The target is acyl carrier protein from Alphaproteobacteria.

Target sequence: MVDLRDRVSRVIAERFHVSSERITEIATLDDDLGATSIDRVEVVMSLEDEFKIDISDDQASRLHTVADVLACVMESVAKGRPTSANPPA

Starting nanobody, numbered sequentially along the chain: DVQLVESGGGLVQPGGSLRLSCAASESIAGWKNAAWYRQGPGEQRELVAVIKRSGDTDYADSVKGRFTISRDNAKNMVYLLMSNLRPEDTAVYYCNRGVSGPWGQGTQVTVSS

Backbone model:
Amino acid sequence: MVDLRDRVSRVIAERFHVSSERITEIATLDDDLGATSIDRVEVVMSLEDEFKIDISDDQASRLHTVADVLACVMESVAKGRPTSANPPA
Amino acid sequence: DVQLVESGGGLVQPGGSLRLSCAASESIAGWKNAAWYRQGPGEQRELVAVIKRSGDTDYADSVKGRFTISRDNAKNMVYLLMSNLRPEDTAVYYCNRGVSGPWGQGTQVTVSS
Repeated sequence: MVDLRDRVSRVIAERFHVSSERITEIATLDDDLGATSIDRVEVVMSLEDEFKIDISDDQASRLHTVADVLACVMESVAKGRPTSANPPA
Repeated sequence: DVQLVESGGGLVQPGGSLRLSCAASESIAGWKNAAWYRQGPGEQRELVAVIKRSGDTDYADSVKGRFTISRDNAKNMVYLLMSNLRPEDTAVYYCNRGVSGPWGQGTQVTVSS
């Protein structure tokens, strides 16, 4: 739980170029963290890679806050679904 | 492993155009995303364009209106049409389905008079 939250925060911090202190659960990706549309696509792809999960375009469209991202990742990891879109190297 | 071969780069004058191509060793029809990245001298690799399976596209602000990404699932190709090129577009360009490897060798684009 804490480890997963820290990993999600790191991915967001790296992709949006923001300090970890700004990554609160209520923070909006767009307004509070300054993400552009392509930043959001990149962060979704990065989360899929970090956690070996699949986030559908429909799921991605509903990720407005950091809390939404955390819930999406937690749900996907708990289901244990490996993504077929990211074959092993 | 998937193999990616980028081509179409070259030396071009400011204001010029190039079309980059990416051939993948696997079918791209199943790719959720197809993307172009670039890496300039001494810089980190940056995402410049993405096209989803739906056909929806997104672009970095620095290339909006000048670059067009497309995919041809039947030919197993991803393209980047670059117009009105500027010296700051000079970089090695890479295609990918995600954010990590495998990466191809890339194709060099040099915009200089």

All structures and outcomes here are computed predictions, and none has been tested by experiment.

## Asn33→His

In the prediction, Asn33→His in the binder's CDR1 appeared to be neutral for binding. Asparagine rested against the target's Met45, and histidine did the same without finding a new partner for its ring. The starting design remained the reference, meaning the best design so far and the one on which the next mutation was made.

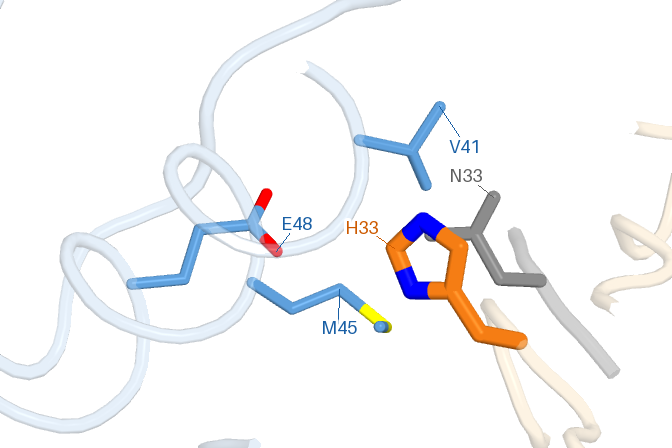
Asn33→His, with the old side chain in gray, the new one in orange and target residues Val41, Met45 and Glu48 in blue. Dashes in these pictures mark polar contacts in a single prediction; the text follows the consensus of the predictions, so the two can differ.

## Val99→Gln

Following Val99→Gln in CDR3, predicted binding to the target was reduced. Valine lay against Met45, Ser46 and Asp49 on a target helix. Glutamine gave up Asp49, and the binder's Asn33 also lost its contact with Met45. A flexible polar side chain may fit this surface less well than a compact, branched one.

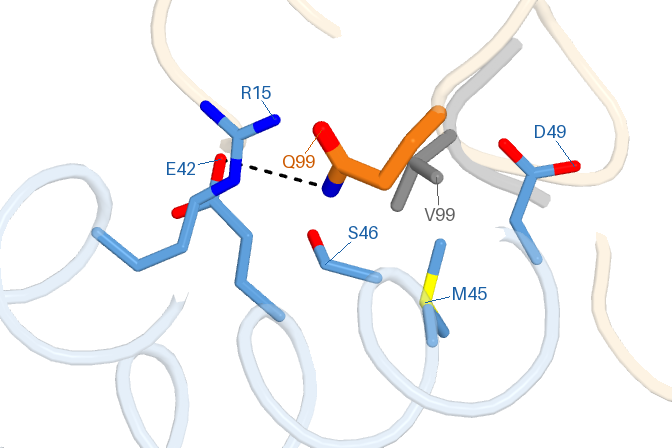
Val99→Gln beside target residues Arg15, Glu42, Met45, Ser46 and Asp49.

## Lys32→Arg

With Lys32→Arg in CDR1, modelled binding deteriorated sharply relative to the reference. Lysine formed salt bridges with the target's Glu48 and Asp54 and a hydrogen bond to the Ile55 backbone. Arginine instead leaned on the target's Ile53 and hydrogen-bonded to its backbone. The binder shifted, separating its Asp58 from target Ser37 and its Val99 from target Asp49. Positive charge alone was evidently insufficient, perhaps because the broad guanidinium group could not sit where lysine's small amine did.

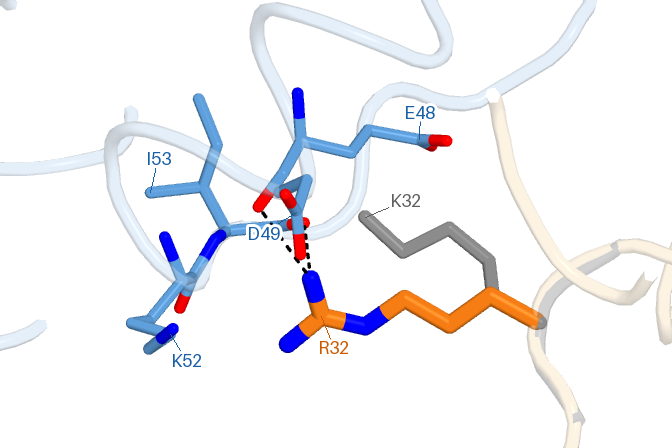
Lys32→Arg, with the old binder laid onto the new pose, near target residues Glu48, Asp49, Lys52 and Ile53.

## Arg97→Val

The Arg97→Val variant, in CDR3, was compared with the reference, and its predicted binding was judged worse. Arginine reached toward the target's C-terminal end, hydrogen-bonding to the Ala85 backbone and touching Pro87. Valine, which is short and has no side-chain donor, made no lasting contact with the target.

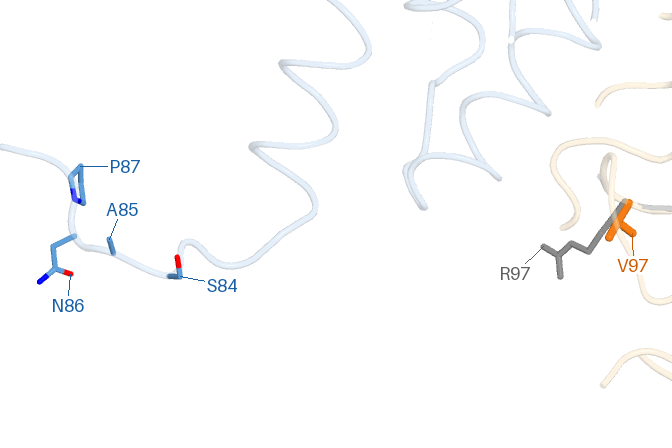
Arg97→Val with target residues Ser84, Ala85, Asn86 and Pro87.

## Asn33→Arg

Asn33→Arg in CDR1 was flagged in the prediction as probably binding more tightly than the reference. Arginine kept the contact with target Met45 and added salt bridges to Glu48 and Asp57, along with a hydrogen bond to the Ile55 backbone. Its length and charge plausibly let it use acidic groups that asparagine had not engaged. This variant became the reference, carrying Arg33 forward.

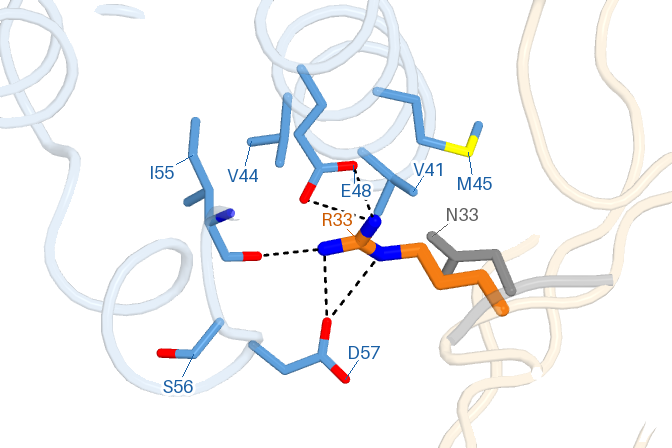
Asn33→Arg among target residues Val41, Val44, Met45, Glu48, Ile55, Ser56 and Asp57.

## Val99→Asp

As modelled, Val99→Asp in CDR3 appeared to compromise binding. Valine's packing against the target's Met45, Ser46 and Asp49 disappeared, and aspartate formed nothing stable in its place. A carboxylate was probably unwelcome both beside nonpolar Met45 and near acidic Asp49.

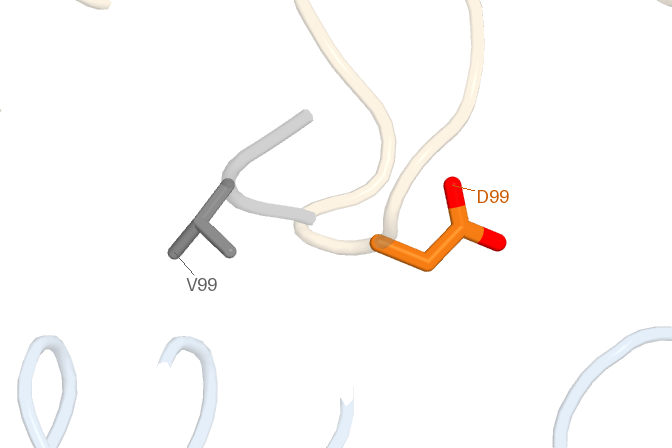
Val99→Asp, with the old binder laid onto the new pose and no target residue close enough to be drawn.

## Lys32→Tyr

Following Lys32→Tyr in CDR1, computed binding was greatly reduced. The ring lay along the target's Asp54, Ile55 and Ser56, but lysine's salt bridges and backbone hydrogen bond were gone. The binder's Val50 and Asp58 also came away from target Ile38. Together with the arginine result, this suggested that the site needs both the charge and the shape of lysine.

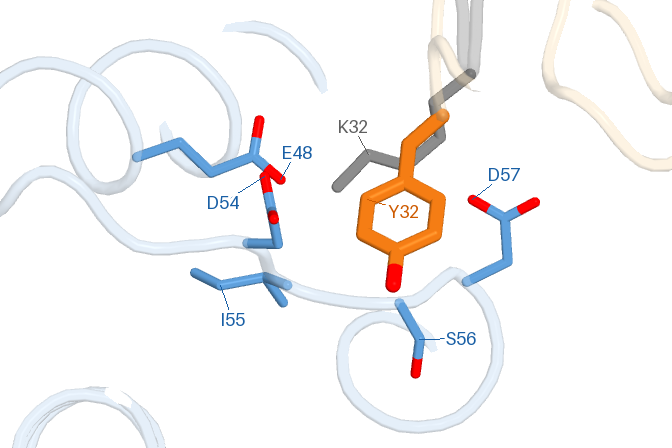
Lys32→Tyr with target residues Glu48, Asp54, Ile55, Ser56 and Asp57.

## Lys52→Ile

With Lys52→Ile in the binder's CDR2, predicted binding deteriorated relative to the reference. Both side chains touched the target's Asp57, so the contacts alone did not explain the result. Removing a positive charge near an acidic residue is one possible cause.

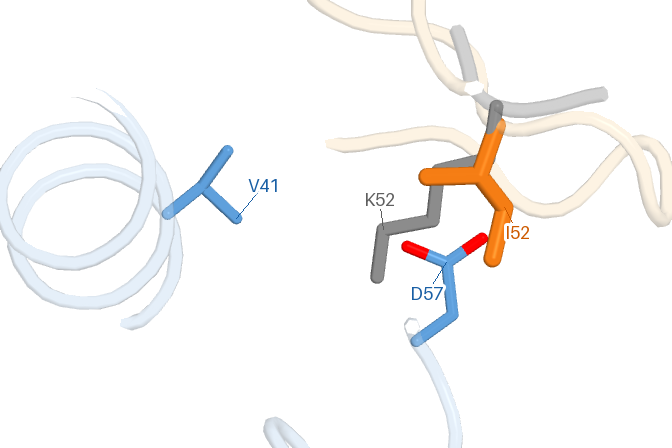
The binder's Lys52→Ile near target residues Val41 and Asp57.

## Ser100→Asn

Set against the reference, the CDR3 variant Ser100→Asn was judged worse in modelled binding. Serine hydrogen-bonded to the target's Asp49, whereas asparagine had no consistent partner. Elsewhere in the binder, Arg33 lost its hydrogen bond to target Ile55, Val50 its contact with Ile38, and Val99 its contact with Met45. The larger amide may have disturbed how the binder was seated.

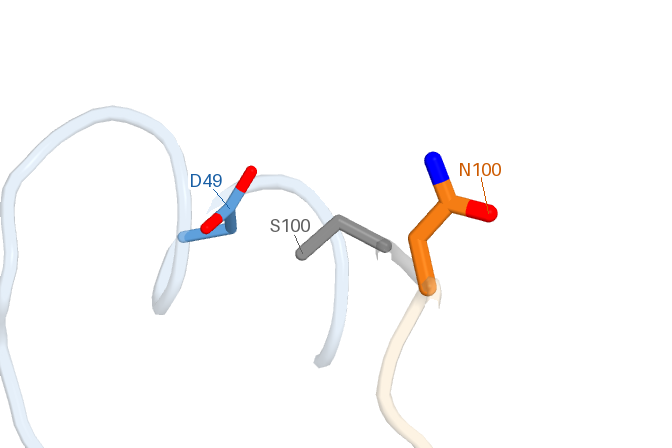
Ser100→Asn and target residue Asp49.

## Ser100→Val

Ser100→Val in CDR3 came out as probably indistinguishable from the reference in predicted binding. Valine could not hydrogen-bond to the target's Asp49 but packed against it instead. The hydrogen bond therefore seemed replaceable if a small side chain stayed in contact. The reference kept Ser100.

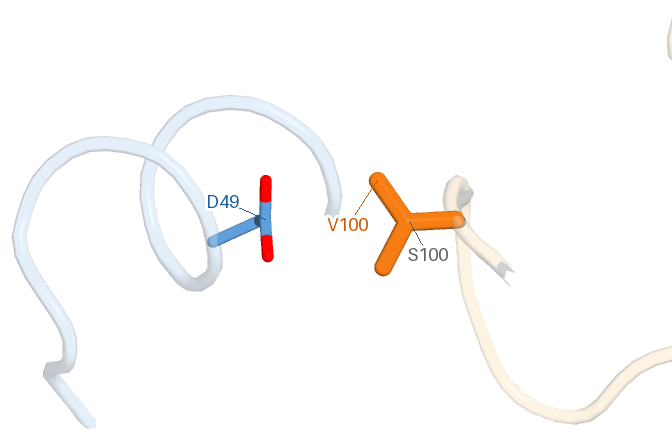
Ser100→Val beside target residue Asp49.

## Val99→Ile

According to the prediction, Val99→Ile in CDR3 appeared to be neutral for binding. Isoleucine preserved the packing on the target's Met45, Ser46 and Asp49 and extended to Glu42. This fitted a preference for branched nonpolar side chains, although the added contact brought no clear gain and Val99 stayed.

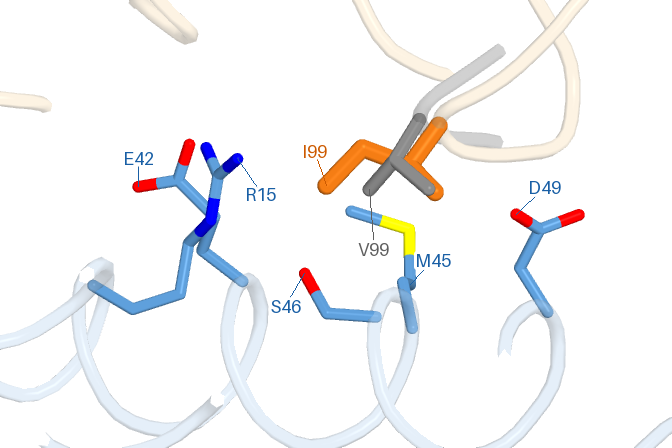
Val99→Ile with target residues Arg15, Glu42, Met45, Ser46 and Asp49.

## Val99→Pro

After Val99→Pro in CDR3, expected binding was reduced. Proline held on to the target's Met45 but lost Ser46 and Asp49, and new packing between the binder's Ser100 and Asp49 did not make up for it. Being nonpolar was apparently not enough, as proline covered less of the helix and may also have constrained the loop.

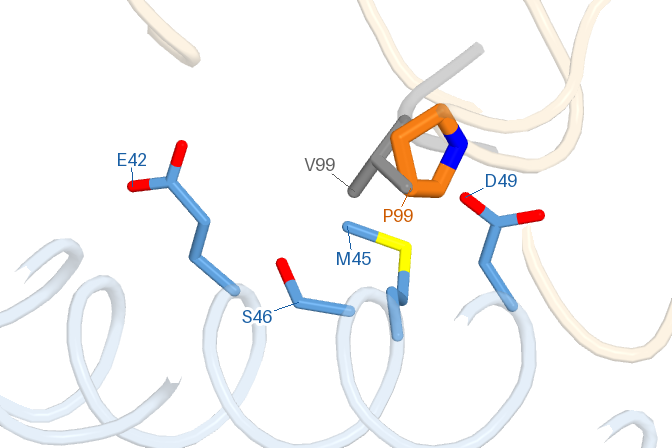
Val99→Pro near target residues Glu42, Met45, Ser46 and Asp49.

## Ser100→Asp

For Ser100→Asp in CDR3, computed binding deteriorated relative to the reference. The hydrogen bond to the target's Asp49 was lost, and no persistent contact replaced it. Repulsion between the carboxylates is the likely reason, echoing aspartate at binder position 99.

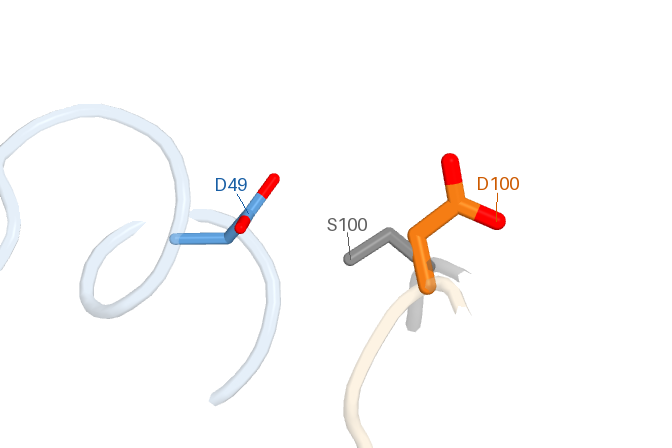
Ser100→Asp with target residue Asp49.

## Ser100→Thr

The Ser100→Thr variant in CDR3 was judged equivalent to the reference in predicted binding. Threonine combined serine's hydrogen bond to target Asp49 with the packing seen for valine. Either interaction seemed sufficient, with no evident benefit from having both, so Ser100 was retained.

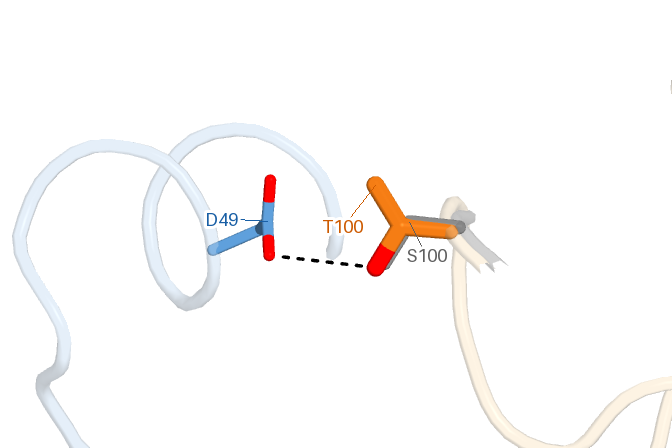
Ser100→Thr next to target residue Asp49.

## Arg33→Pro

Arg33→Pro in CDR1 was flagged as probably far looser than the reference in modelled binding. Proline only grazed the target's Met45 and offered nothing in place of the salt bridges to Glu48 and Asp57 or the hydrogen bond to Ile55. The binder's Val50 also lost touch with target Ile38. These losses probably account for much of the drop, and proline's rigid backbone may have added to it.

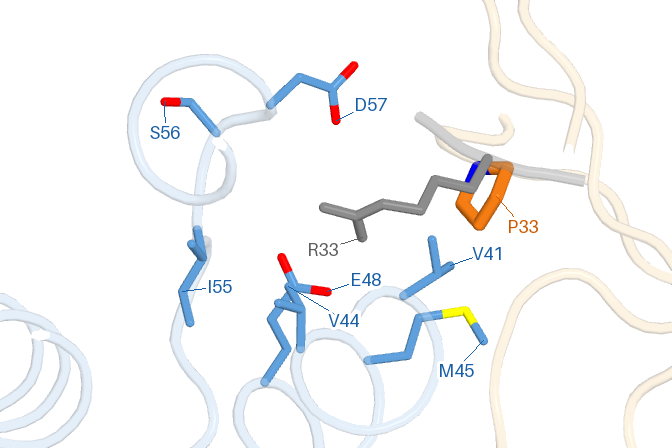
Arg33→Pro with target residues Val41, Val44, Met45, Glu48, Ile55, Ser56 and Asp57.

## Gly98→Asp

As computed, Gly98→Asp in CDR3 appeared to compromise binding. Glycine and aspartate each merely brushed the target's Met45, leaving the result unexplained by contacts. The loop may need glycine's flexibility, or the acidic target may disfavor another negative charge nearby.

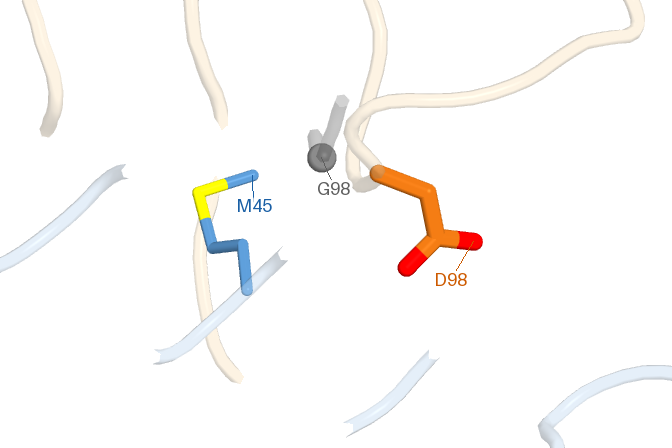
Gly98→Asp and target residue Met45.

## Arg33→Tyr

Following Arg33→Tyr in CDR1, predicted binding to the target was enhanced. Tyrosine gave up arginine's salt bridges and backbone hydrogen bond, but packed against the target's Met45 and Glu48 and hydrogen-bonded to Glu48. The binder's Lys52 went from simply touching target Asp57 to forming a salt bridge with it, although the binder's Asp56 also came close to that like charge. The ring's fit and the new lysine pairing may together have outweighed the costs. This variant became the reference.

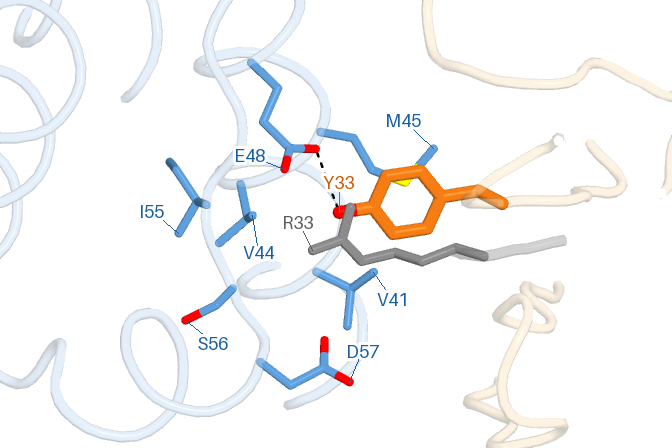
Arg33→Tyr among target residues Val41, Val44, Met45, Glu48, Ile55, Ser56 and Asp57.

## The resulting design and the target's preferences

The best design overall differed from the start only by Asn33→Tyr, reached by way of arginine. It was predicted to bind better than the starting nanobody, and its interface was modelled with confidence.

Final sequence: DVQLVESGGGLVQPGGSLRLSCAASESIAGWKYAAWYRQGPGEQRELVAVIKRSGDTDYADSVKGRFTISRDNAKNMVYLLMSNLRPEDTAVYYCNRGVSGPWGQGTQVTVSS

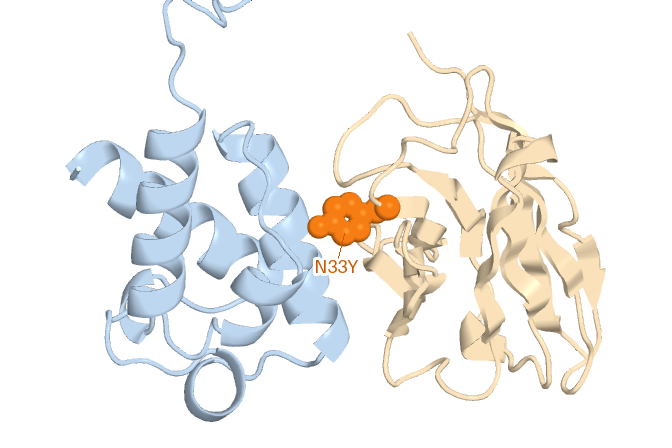
The whole final complex, with the target in pale blue, the binder in pale orange and the Asn33→Tyr side chain as orange spheres.

The predictions favor a binder that covers the target's Ile38, Val41 and Met45 while offering positive charges and hydrogen-bond donors to the surrounding acidic residues. In CDR1, that means lysine at position 32, paired with target Glu48, Asp54 and the Ile55 backbone. Position 33 did best with a side chain that both lay on Met45 and bonded to Glu48, with tyrosine ahead of arginine.

In CDR2, the predictions favor keeping Lys52 opposite target Asp57. The binder's Leu47 (framework), Val50 and Asp58 gathered around target Ile38 but were never mutated, so their preferences are unknown, as is the effect of binder Asp56 sitting near target Asp57.

In CDR3, they favor glycine at 98, valine or isoleucine at 99, and a small uncharged residue touching target Asp49 at 100, whether serine, threonine or valine. Arginine was preferred to valine at 97, although its contacts with the target's C-terminal end were not part of the final interface.

The mutations to avoid most, on these predictions, are arginine or tyrosine at binder position 32 and proline at 33. Smaller but clear penalties came from isoleucine at 52, glutamine or proline at 99, asparagine at 100, and aspartate anywhere from 98 to 100.